The target is an EfeO-type cupredoxin-like domain-containing protein from Cystobacter, possibly a single domain of it.

Target sequence: MAQLTVFIGTASQATYSGTPPVVKPGDSVLFILQNRTDTVTVEFDSGSPFSQKTFVLAGANTFTAQQTKTVVAGASGTYRFQAVPGLLPGQPGTVSGDIDVTPPQSPLP

Starting minibinder sequence: SFWRYVLARFAAEAVRMLMEFAGGNLTRRLGLDFQDFMNDLLERFRDRAENTGITVRELRRDFMREVREFFRRKAQ

The predicted pose of the binder on its target:
Amino acid sequence: MAQLTVFIGTASQATYSGTPPVVKPGDSVLFILQNRTDTVTVEFDSGSPFSQKTFVLAGANTFTAQQTKTVVAGASGTYRFQAVPGLLPGQPGTVSGDIDVTPPQSPLP
Amino acid sequence: SFWRYVLARFAAEAVRMLMEFAGGNLTRRLGLDFQDFMNDLLERFRDRAENTGITVRELRRDFMREVREFFRRKAQ
Repeated sequence: MAQLTVFIGTASQATYSGTPPVVKPGDSVLFILQNRTDTVTVEFDSGSPFSQKTFVLAGANTFTAQQTKTVVAGASGTYRFQAVPGLLPGQPGTVSGDIDVTPPQSPLP
Repeated sequence: SFWRYVLARFAAEAVRMLMEFAGGNLTRRLGLDFQDFMNDLLERFRDRAENTGITVRELRRDFMREVREFFRRKAQ
């Protein structure tokens, strides 16, 4: 089960299964299209909290309309992304969002 | 960057090719295999686009060659 779901819908901002949308290293994050059937490419601006900076969600089928990503061990802070549509006329626009990663607390040695 | 829009268009074209290949009956395995393939392809081609002097036309040619090869292997 994903600790956070990121909904890529038709509004200019992503929505989330939780508020605030905060995760920790090792957590699973589900990216899923909502109310759209087109293809979008999710891209993180300067750095990614995942092993990949870029991936595709394709709305034609349930299998391709979502991907689960795991937060990497070194992730910390806020990571901005855009979900960019590949085809233009009559499609919903670009969706922007954030993933906020809180580093795990470490006890003193 | 400019390349995120270019690659988003290539990816959408690749998805159209997937749907044509599947004939409206996309299996879970094919869908997941395609996602793994596209994740790798997009990363490699973003690197190439940003770090070389390749033209959009050349990048598209090479990208689509990889996509056609993926489907050729799946048709066997």

The structures and the effect of every sequence change are inferred by computational prediction, not measured.

The first variant is Y5N+R9L+N39L, with the starting design as the reference. In the binder's first helix, Tyr5 rests on target Val84 and Arg9 grazes Gly86; in its second, Asn39 hydrogen-bonds to target Gln52 and Gln67. The predicted effect is strongly negative, and the binder has no reliable placement. Losing an aromatic contact or the amide's hydrogen bonds could each be responsible.

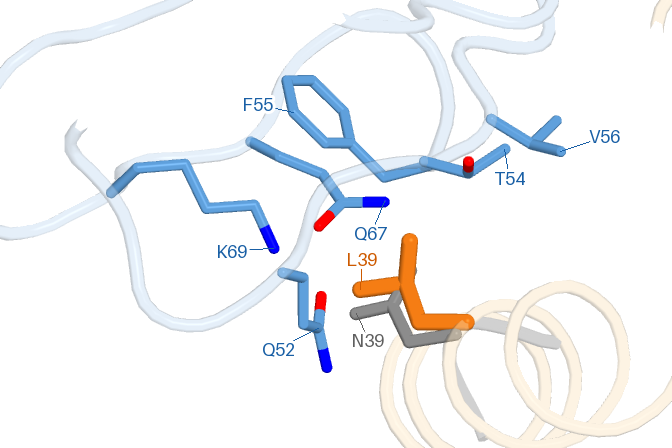
N39L, overlaid on the reference pose, near target Gln52 and Gln67, with the old side chain gray, the new one orange and target residues blue. Only one of the repeated predictions is pictured each time, with dashes for its possible hydrogen bonds; some don't hold up in repeat predictions, and the text doesn't count them.

Next comes R4K+E43S+R46H. Binder Arg4, in the first helix, forms salt bridges with target Glu43 and Asp45, hydrogen-bonds to Gln82 and lies against Val84. In the second helix, Arg46 also pairs with target Glu43, while the binder's own Glu43 only brushes the target. The variant is predicted to impair binding. Lys4 keeps the Asp45 bridge and His46 makes a hydrogen bond, but neither forms a salt bridge with target Glu43. A new pairing of binder Glu50 with target Lys53 apparently cannot compensate.

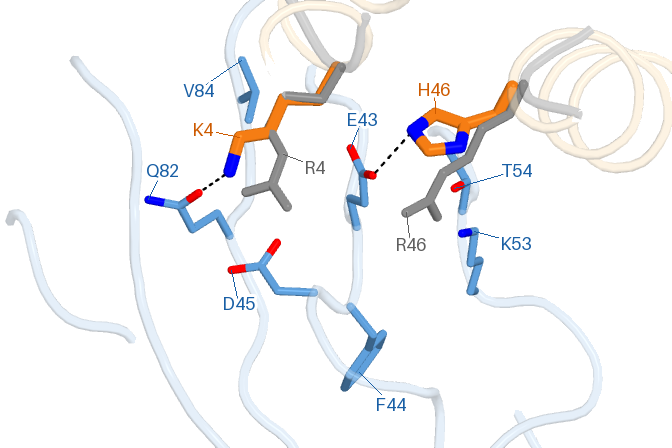
R4K and R46H with target Glu43, Asp45, Lys53 and Gln82.

A11T changes a first-helix alanine at the edge of contact with target Thr39, Thr41 and Val56. Its predicted effect is negative, and the reference stands. Thr11 does pack against Val56, so the contacts offer no explanation; threonine's poorer fit to a helix may matter.

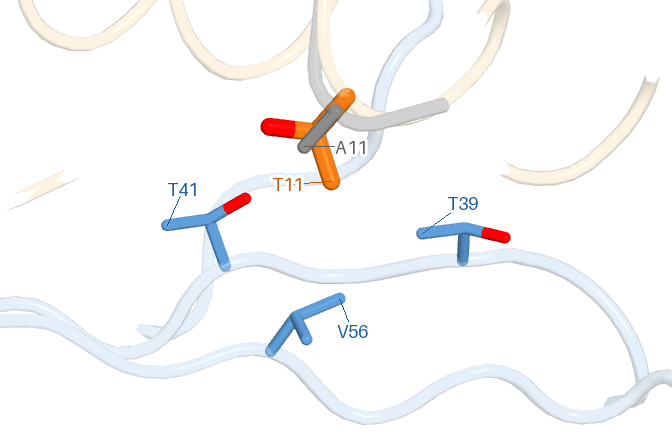
A11T beside target Thr39, Thr41 and Val56.

R4S+A12D+N39H replaces the salt-bridging Arg4, the hydrogen-bonding Asn39, and Ala12, which sits in the first helix against target Thr39, Gly86 and Leu87. Binding is predicted to be severely impaired, with no dependable model of the complex. The variant removes a positive charge from an acidic patch and puts a carboxylate in close quarters, either of which could be costly.

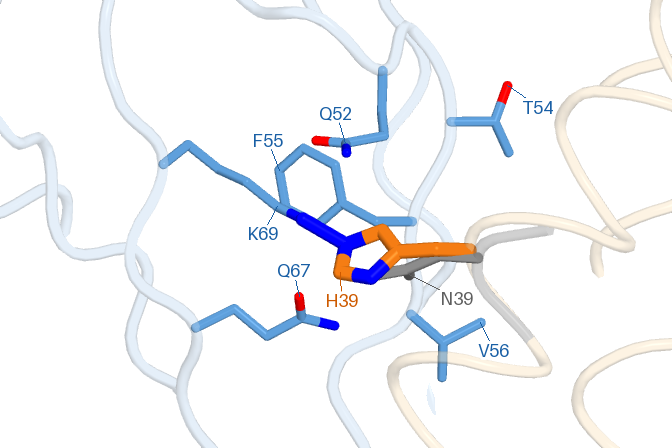
N39H near target Gln52, Phe55 and Gln67.

In R4K+L26A+R46E, both arginines that pair with target Glu43 change, along with Leu26, which touches target Asn61 from the loop between the binder's helices. The predicted effect is strongly negative, and the pose becomes uncertain. Glu46 would face a like charge on target Glu43, a plausible cause, though the other replacements may contribute.

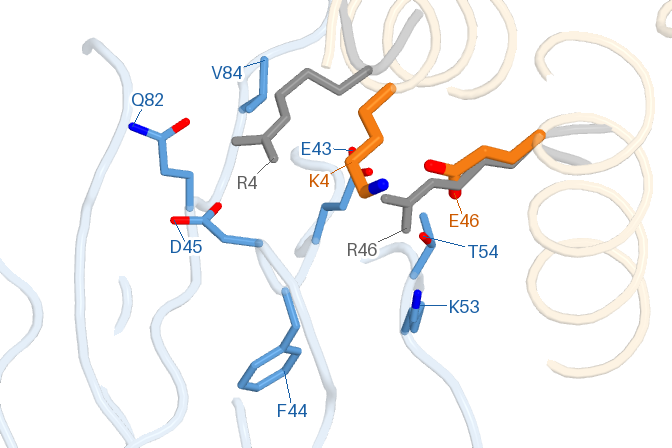
R4K and R46E, overlaid on the reference pose, near target Glu43, Asp45 and Lys53.

V15F+Q35V+R46M spans both helices. Binder Val15 lies on target Thr39 and Ala58, Gln35 hydrogen-bonds to the backbone of Phe63 and Gln66, and Arg46 bridges to target Glu43. This combination is predicted to improve binding and becomes the reference, with all three replacements carried forward. Phe15 extends its packing to target Val56, Val35 rests on Thr64 and Gln67, and Met46 stays against Glu43 without a salt bridge. Added nonpolar contact may outweigh the lost polar bonds, but this variant alone cannot say which replacement helps.

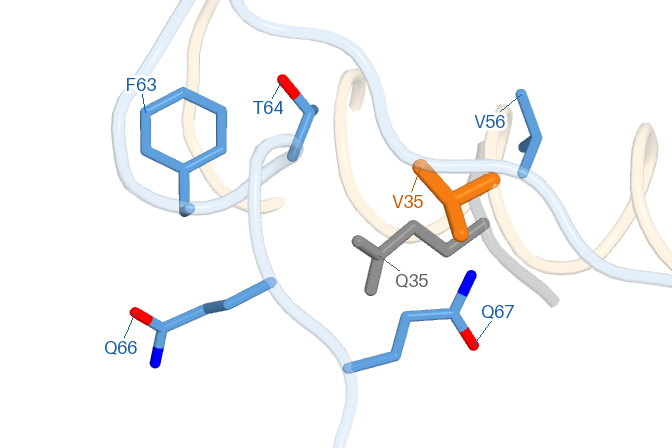
Q35V among target Val56, Phe63, Thr64, Gln66 and Gln67.

E43Y concerns the binder's Glu43, which in the new reference lies against target Gln52 and hydrogen-bonds to the backbone of Lys53. The replacement is predicted to impair binding greatly, and no trustworthy pose emerges. A bulky ring is probably a poor substitute for a carboxylate that can accept a backbone hydrogen bond.

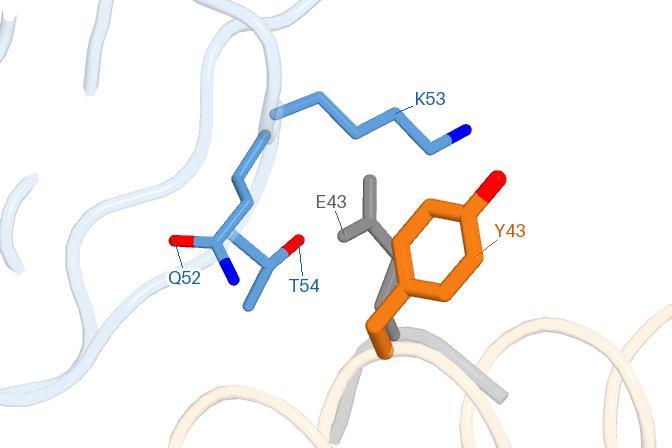
E43Y beside target Gln52, Lys53 and Thr54.

L26M+E43K+D47E alters the same binder glutamate, together with Leu26, now against target Asn61 and Phe63, and second-helix Asp47, which has no persistent contact. The predicted effect is strongly negative, leaving the binding mode unresolved. Lys43 cannot accept the backbone hydrogen bond and would bring positive charge toward target Lys53, although its share of the loss is not isolated.

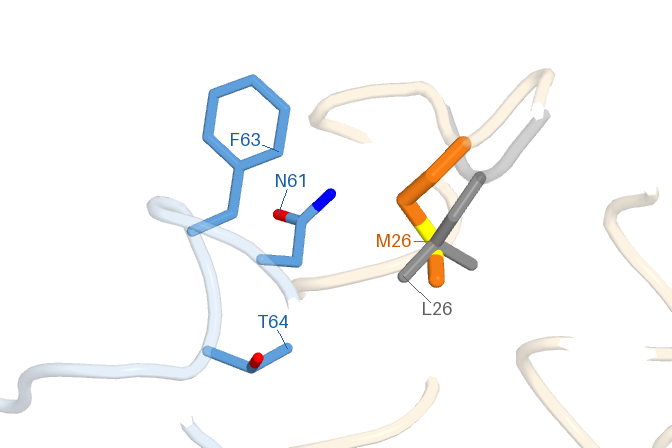
L26M near target Asn61, Phe63 and Thr64.

L42F enlarges a second-helix residue that packs against target Thr54. It is predicted to impair binding sharply, and the binder cannot be placed with confidence. The space over this target strand may be too shallow for a rigid aromatic ring.

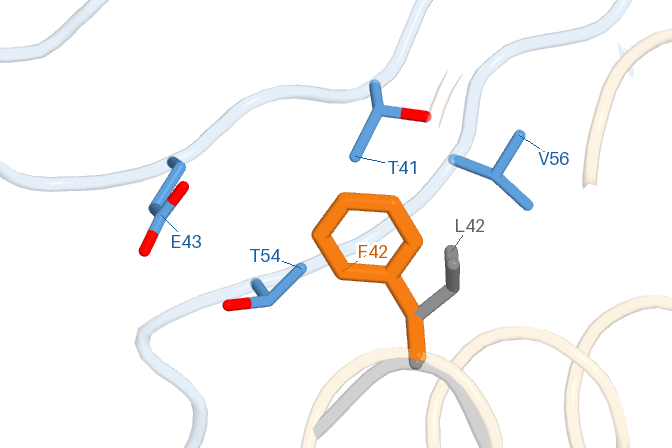
L42F, overlaid on the reference pose, with target Thr41, Glu43, Thr54 and Val56.

N39L now appears alone. In this reference, binder Asn39 touches target Phe55 and hydrogen-bonds to Gln67 and the Val56 backbone. The predicted effect is strongly negative, with no settled pose. Leucine is similar in size but makes neither bond, so the amide is probably what this site needs. That also fits the earlier variants containing Leu39 or His39.

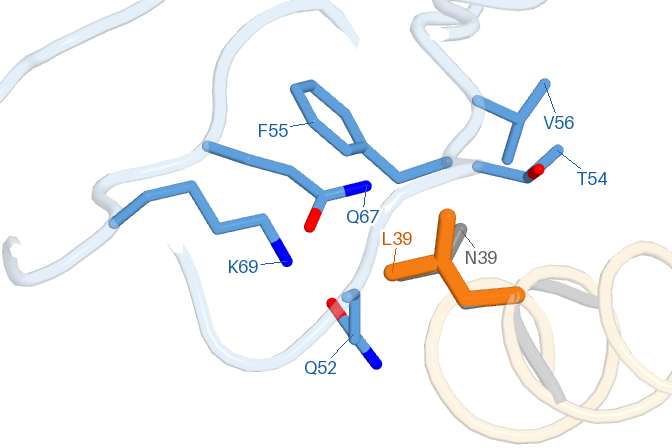
N39L, overlaid on the reference pose, near target Phe55, Val56 and Gln67.

V35Y puts an aromatic residue where binder Val35 meets target Thr64 and Gln67. Binding is predicted to be greatly impaired, and the model gives no reliable arrangement. Tyrosine may simply be too broad for the gap between the second helix and the target.

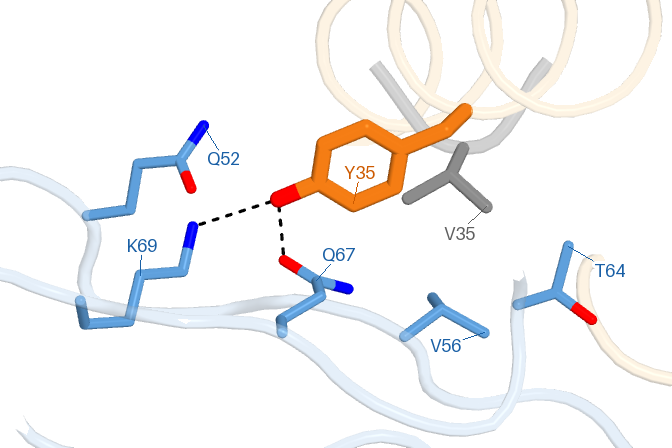
V35Y near target Val56, Thr64 and Gln67.

M46R restores the starting residue where binder Met46 lies against target Glu43. The predicted effect is positive, and this variant becomes the reference. Arg46 keeps the packing and recovers the salt bridge, while binder Ala12 gains contact with target Thr39. The attraction to Glu43 seems to outweigh the nearby like charge of target Lys53. The earlier triple replacement therefore probably gained in spite of Met46.

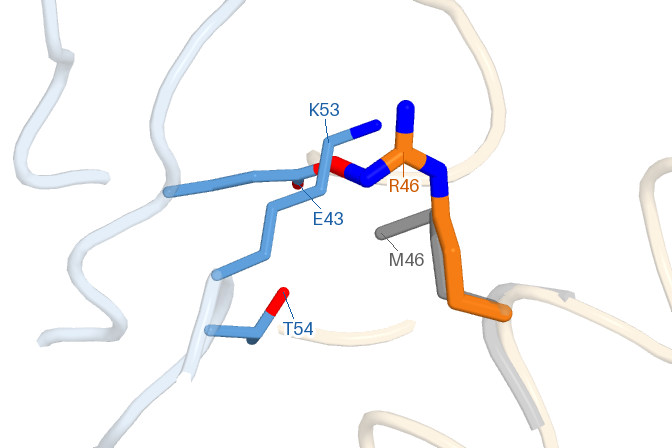
M46R with target Glu43, Lys53 and Thr54.

R4N+R28W+M38L changes binder Arg4, with its bridges to target Glu43 and Asp45, and two second-helix residues, Arg28 on target Phe63 and Met38 on Val56. The variant is predicted to impair binding. Trp28 and Leu38 keep those partners. Asn4 hydrogen-bonds to Asp45 but gives up the salt bridges and the contacts with Gln82 and Val84. That is the likeliest cost, even though binder Arg46 picks up target Asp45 and Thr54, and Phe15 reaches Thr64.

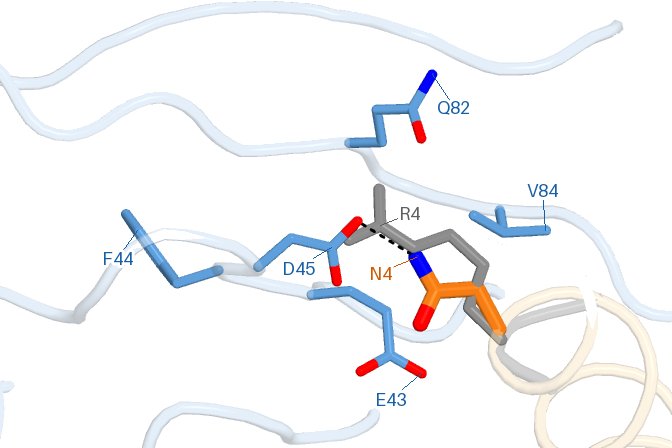
R4N near target Glu43, Asp45, Gln82 and Val84.

R46L exchanges the binder arginine paired with target Glu43 for a branched hydrocarbon. Here the predicted effect is strongly negative. Leu46 loses Glu43 altogether and only skims Lys53, and a new contact between binder Arg9 and target Gly86 does not make up for it. Methionine at least reached Glu43, which suggests that length matters here as well as charge.

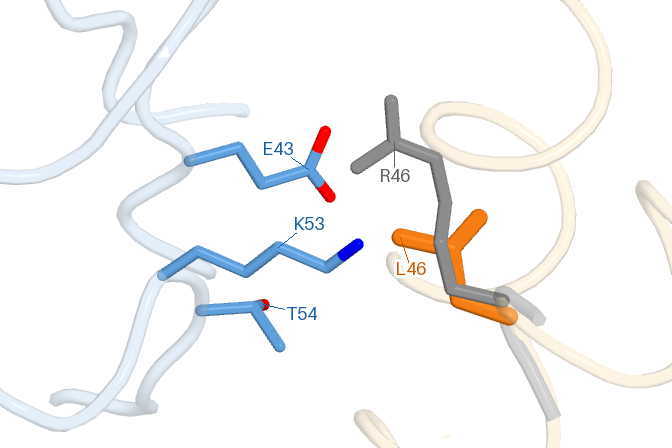
R46L beside target Glu43, Lys53 and Thr54.

A12S adds a hydroxyl to binder Ala12, which packs against target Thr39 and Gly86. The predicted effect is essentially neutral, so the reference keeps alanine. Ser12 makes only glancing contact with those residues and Leu87, suggesting that a small side chain is tolerated even without close packing.

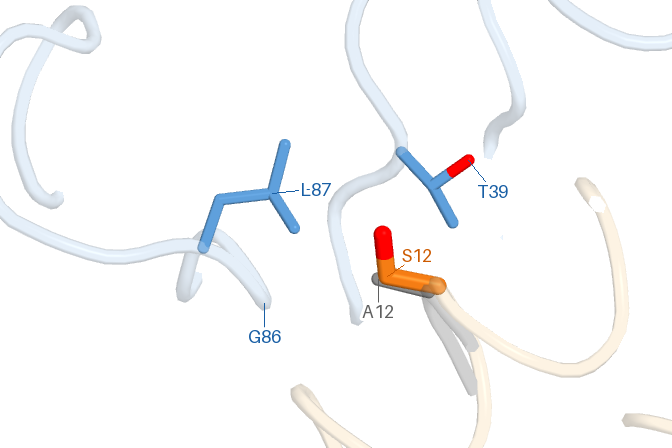
A12S beside target Thr39, Gly86 and Leu87.

A12E+L32Q+R46H changes that alanine again, along with second-helix Leu32, which lies on target Phe63, and the salt-bridging Arg46. Together they are predicted to impair binding. Glu12 finds room, hydrogen-bonding to target Thr39 and touching Gly86 and Leu88. However, Gln32 lets go of Phe63, and His46 offers target Glu43 a hydrogen bond in place of the salt bridge. These losses may outweigh the new contacts, but the effects cannot be separated.

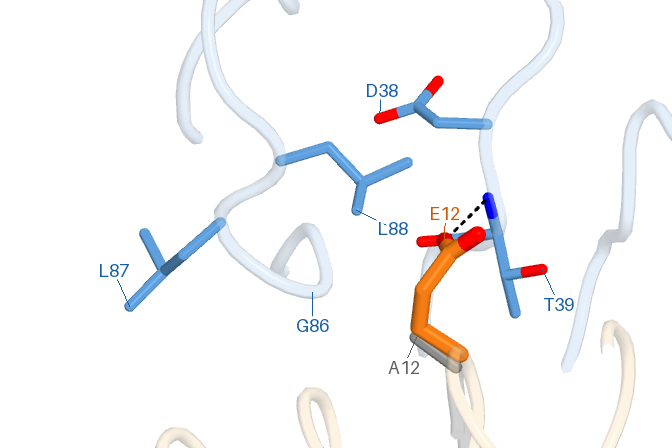
A12E near target Thr39, Gly86 and Leu88.

V35Q returns glutamine to the position where binder Val35 packs against target Thr64 and Gln67. It is predicted to improve binding and is adopted as the reference. Gln35 preserves that packing and adds hydrogen bonds to the backbone of target Val56 and Thr64. These seem to be worth more than the contacts lost elsewhere, between binder Met19 and target Ala60 and between binder Met38 and target Val56.

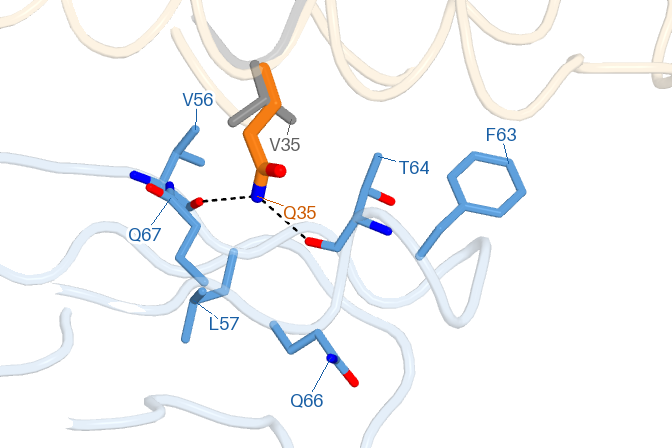
V35Q among target Val56, Thr64 and Gln67.

G31E gives a side chain to second-helix Gly31, which sits just within reach of target Phe63 and Thr64. The predicted effect is strongly negative. Glu31 presses against target Asn61 and Phe63, while binder Leu32 loses its contact with Phe63. Glycine probably lets the helix approach this ring closely, whereas glutamate crowds it and brings a charge with no partner.

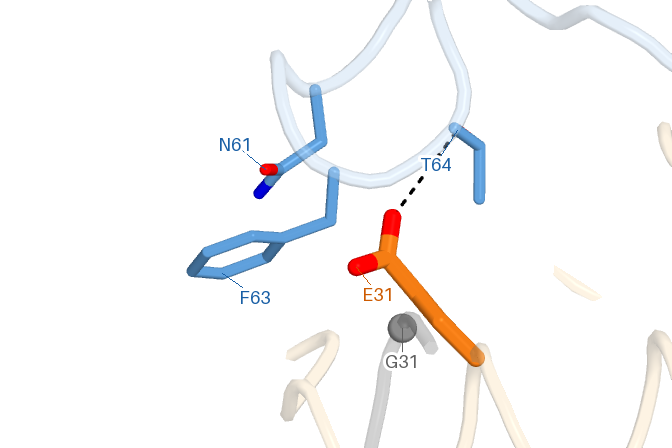
G31E beside target Asn61, Phe63 and Thr64.

Q35K replaces the binder amide bonded to the backbone of target Val56 and Thr64. This is predicted to impair binding severely, and no credible pose remains. Lysine can donate hydrogen bonds but cannot accept them, and its charge may be hard to accommodate in a site that tolerates neutral valine.

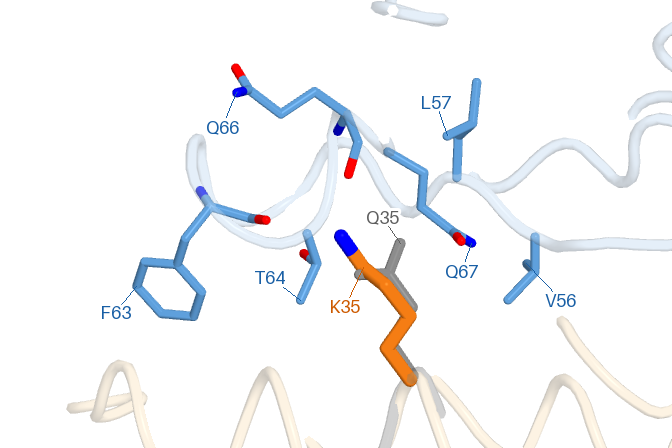
Q35K, overlaid on the reference pose, near target Val56, Thr64 and Gln67.

The best design overall is the reference established by V35Q: SFWRYVLARFAAEAFRMLMEFAGGNLTRRLGLDFQDFMNDLLERFRDRAENTGITVRELRRDFMREVREFFRRKAQ

Its modelled interface is confident, and it is predicted to bind far better than the starting design. With positions 35 and 46 restored, the only remaining difference is V15F, so the net gain belongs to that replacement. The ring of Phe15 lies across target Val56, Ala58 and Thr64, probably covering a surface that valine is too short to fill.

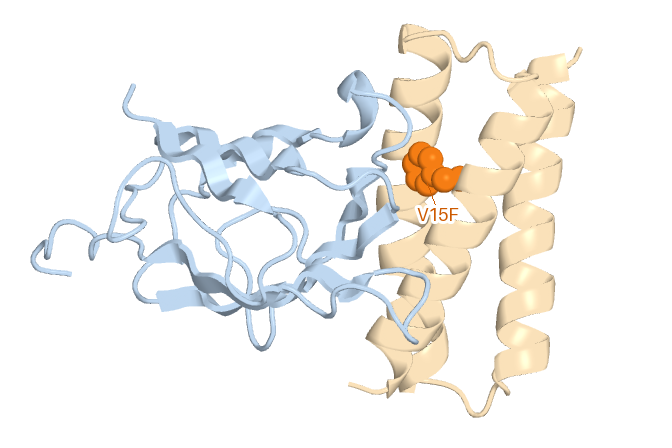
The whole final complex, with the target pale blue, the binder pale orange and the side chain that differs from the start as orange spheres.

For this target, the predictions favor an aromatic residue at binder position 15, next to neutral amides, Gln35 and Asn39, that hydrogen-bond to the target backbone around Val56. They favor Glu43 on the binder for bonding to the backbone of target Lys53 and Thr54, and a long, positive Arg46 opposite target Glu43. Arg4 appears to suit the same acidic patch, though it is only ever changed in combination. Binder Leu42 on target Thr54, Tyr5 and Ala8 on Val84, and Leu26, Arg28 and Leu32 around Phe63 complete the packing, with alanine or serine acceptable at position 12.

The predictions argue against aromatic bulk at binder positions 35, 42 and 43, charge at 31 or 35, leucine at 39 or 46, and threonine at 11. Extra size is favored where it covers open nonpolar surface, but not where it crowds a close approach or displaces a polar partner.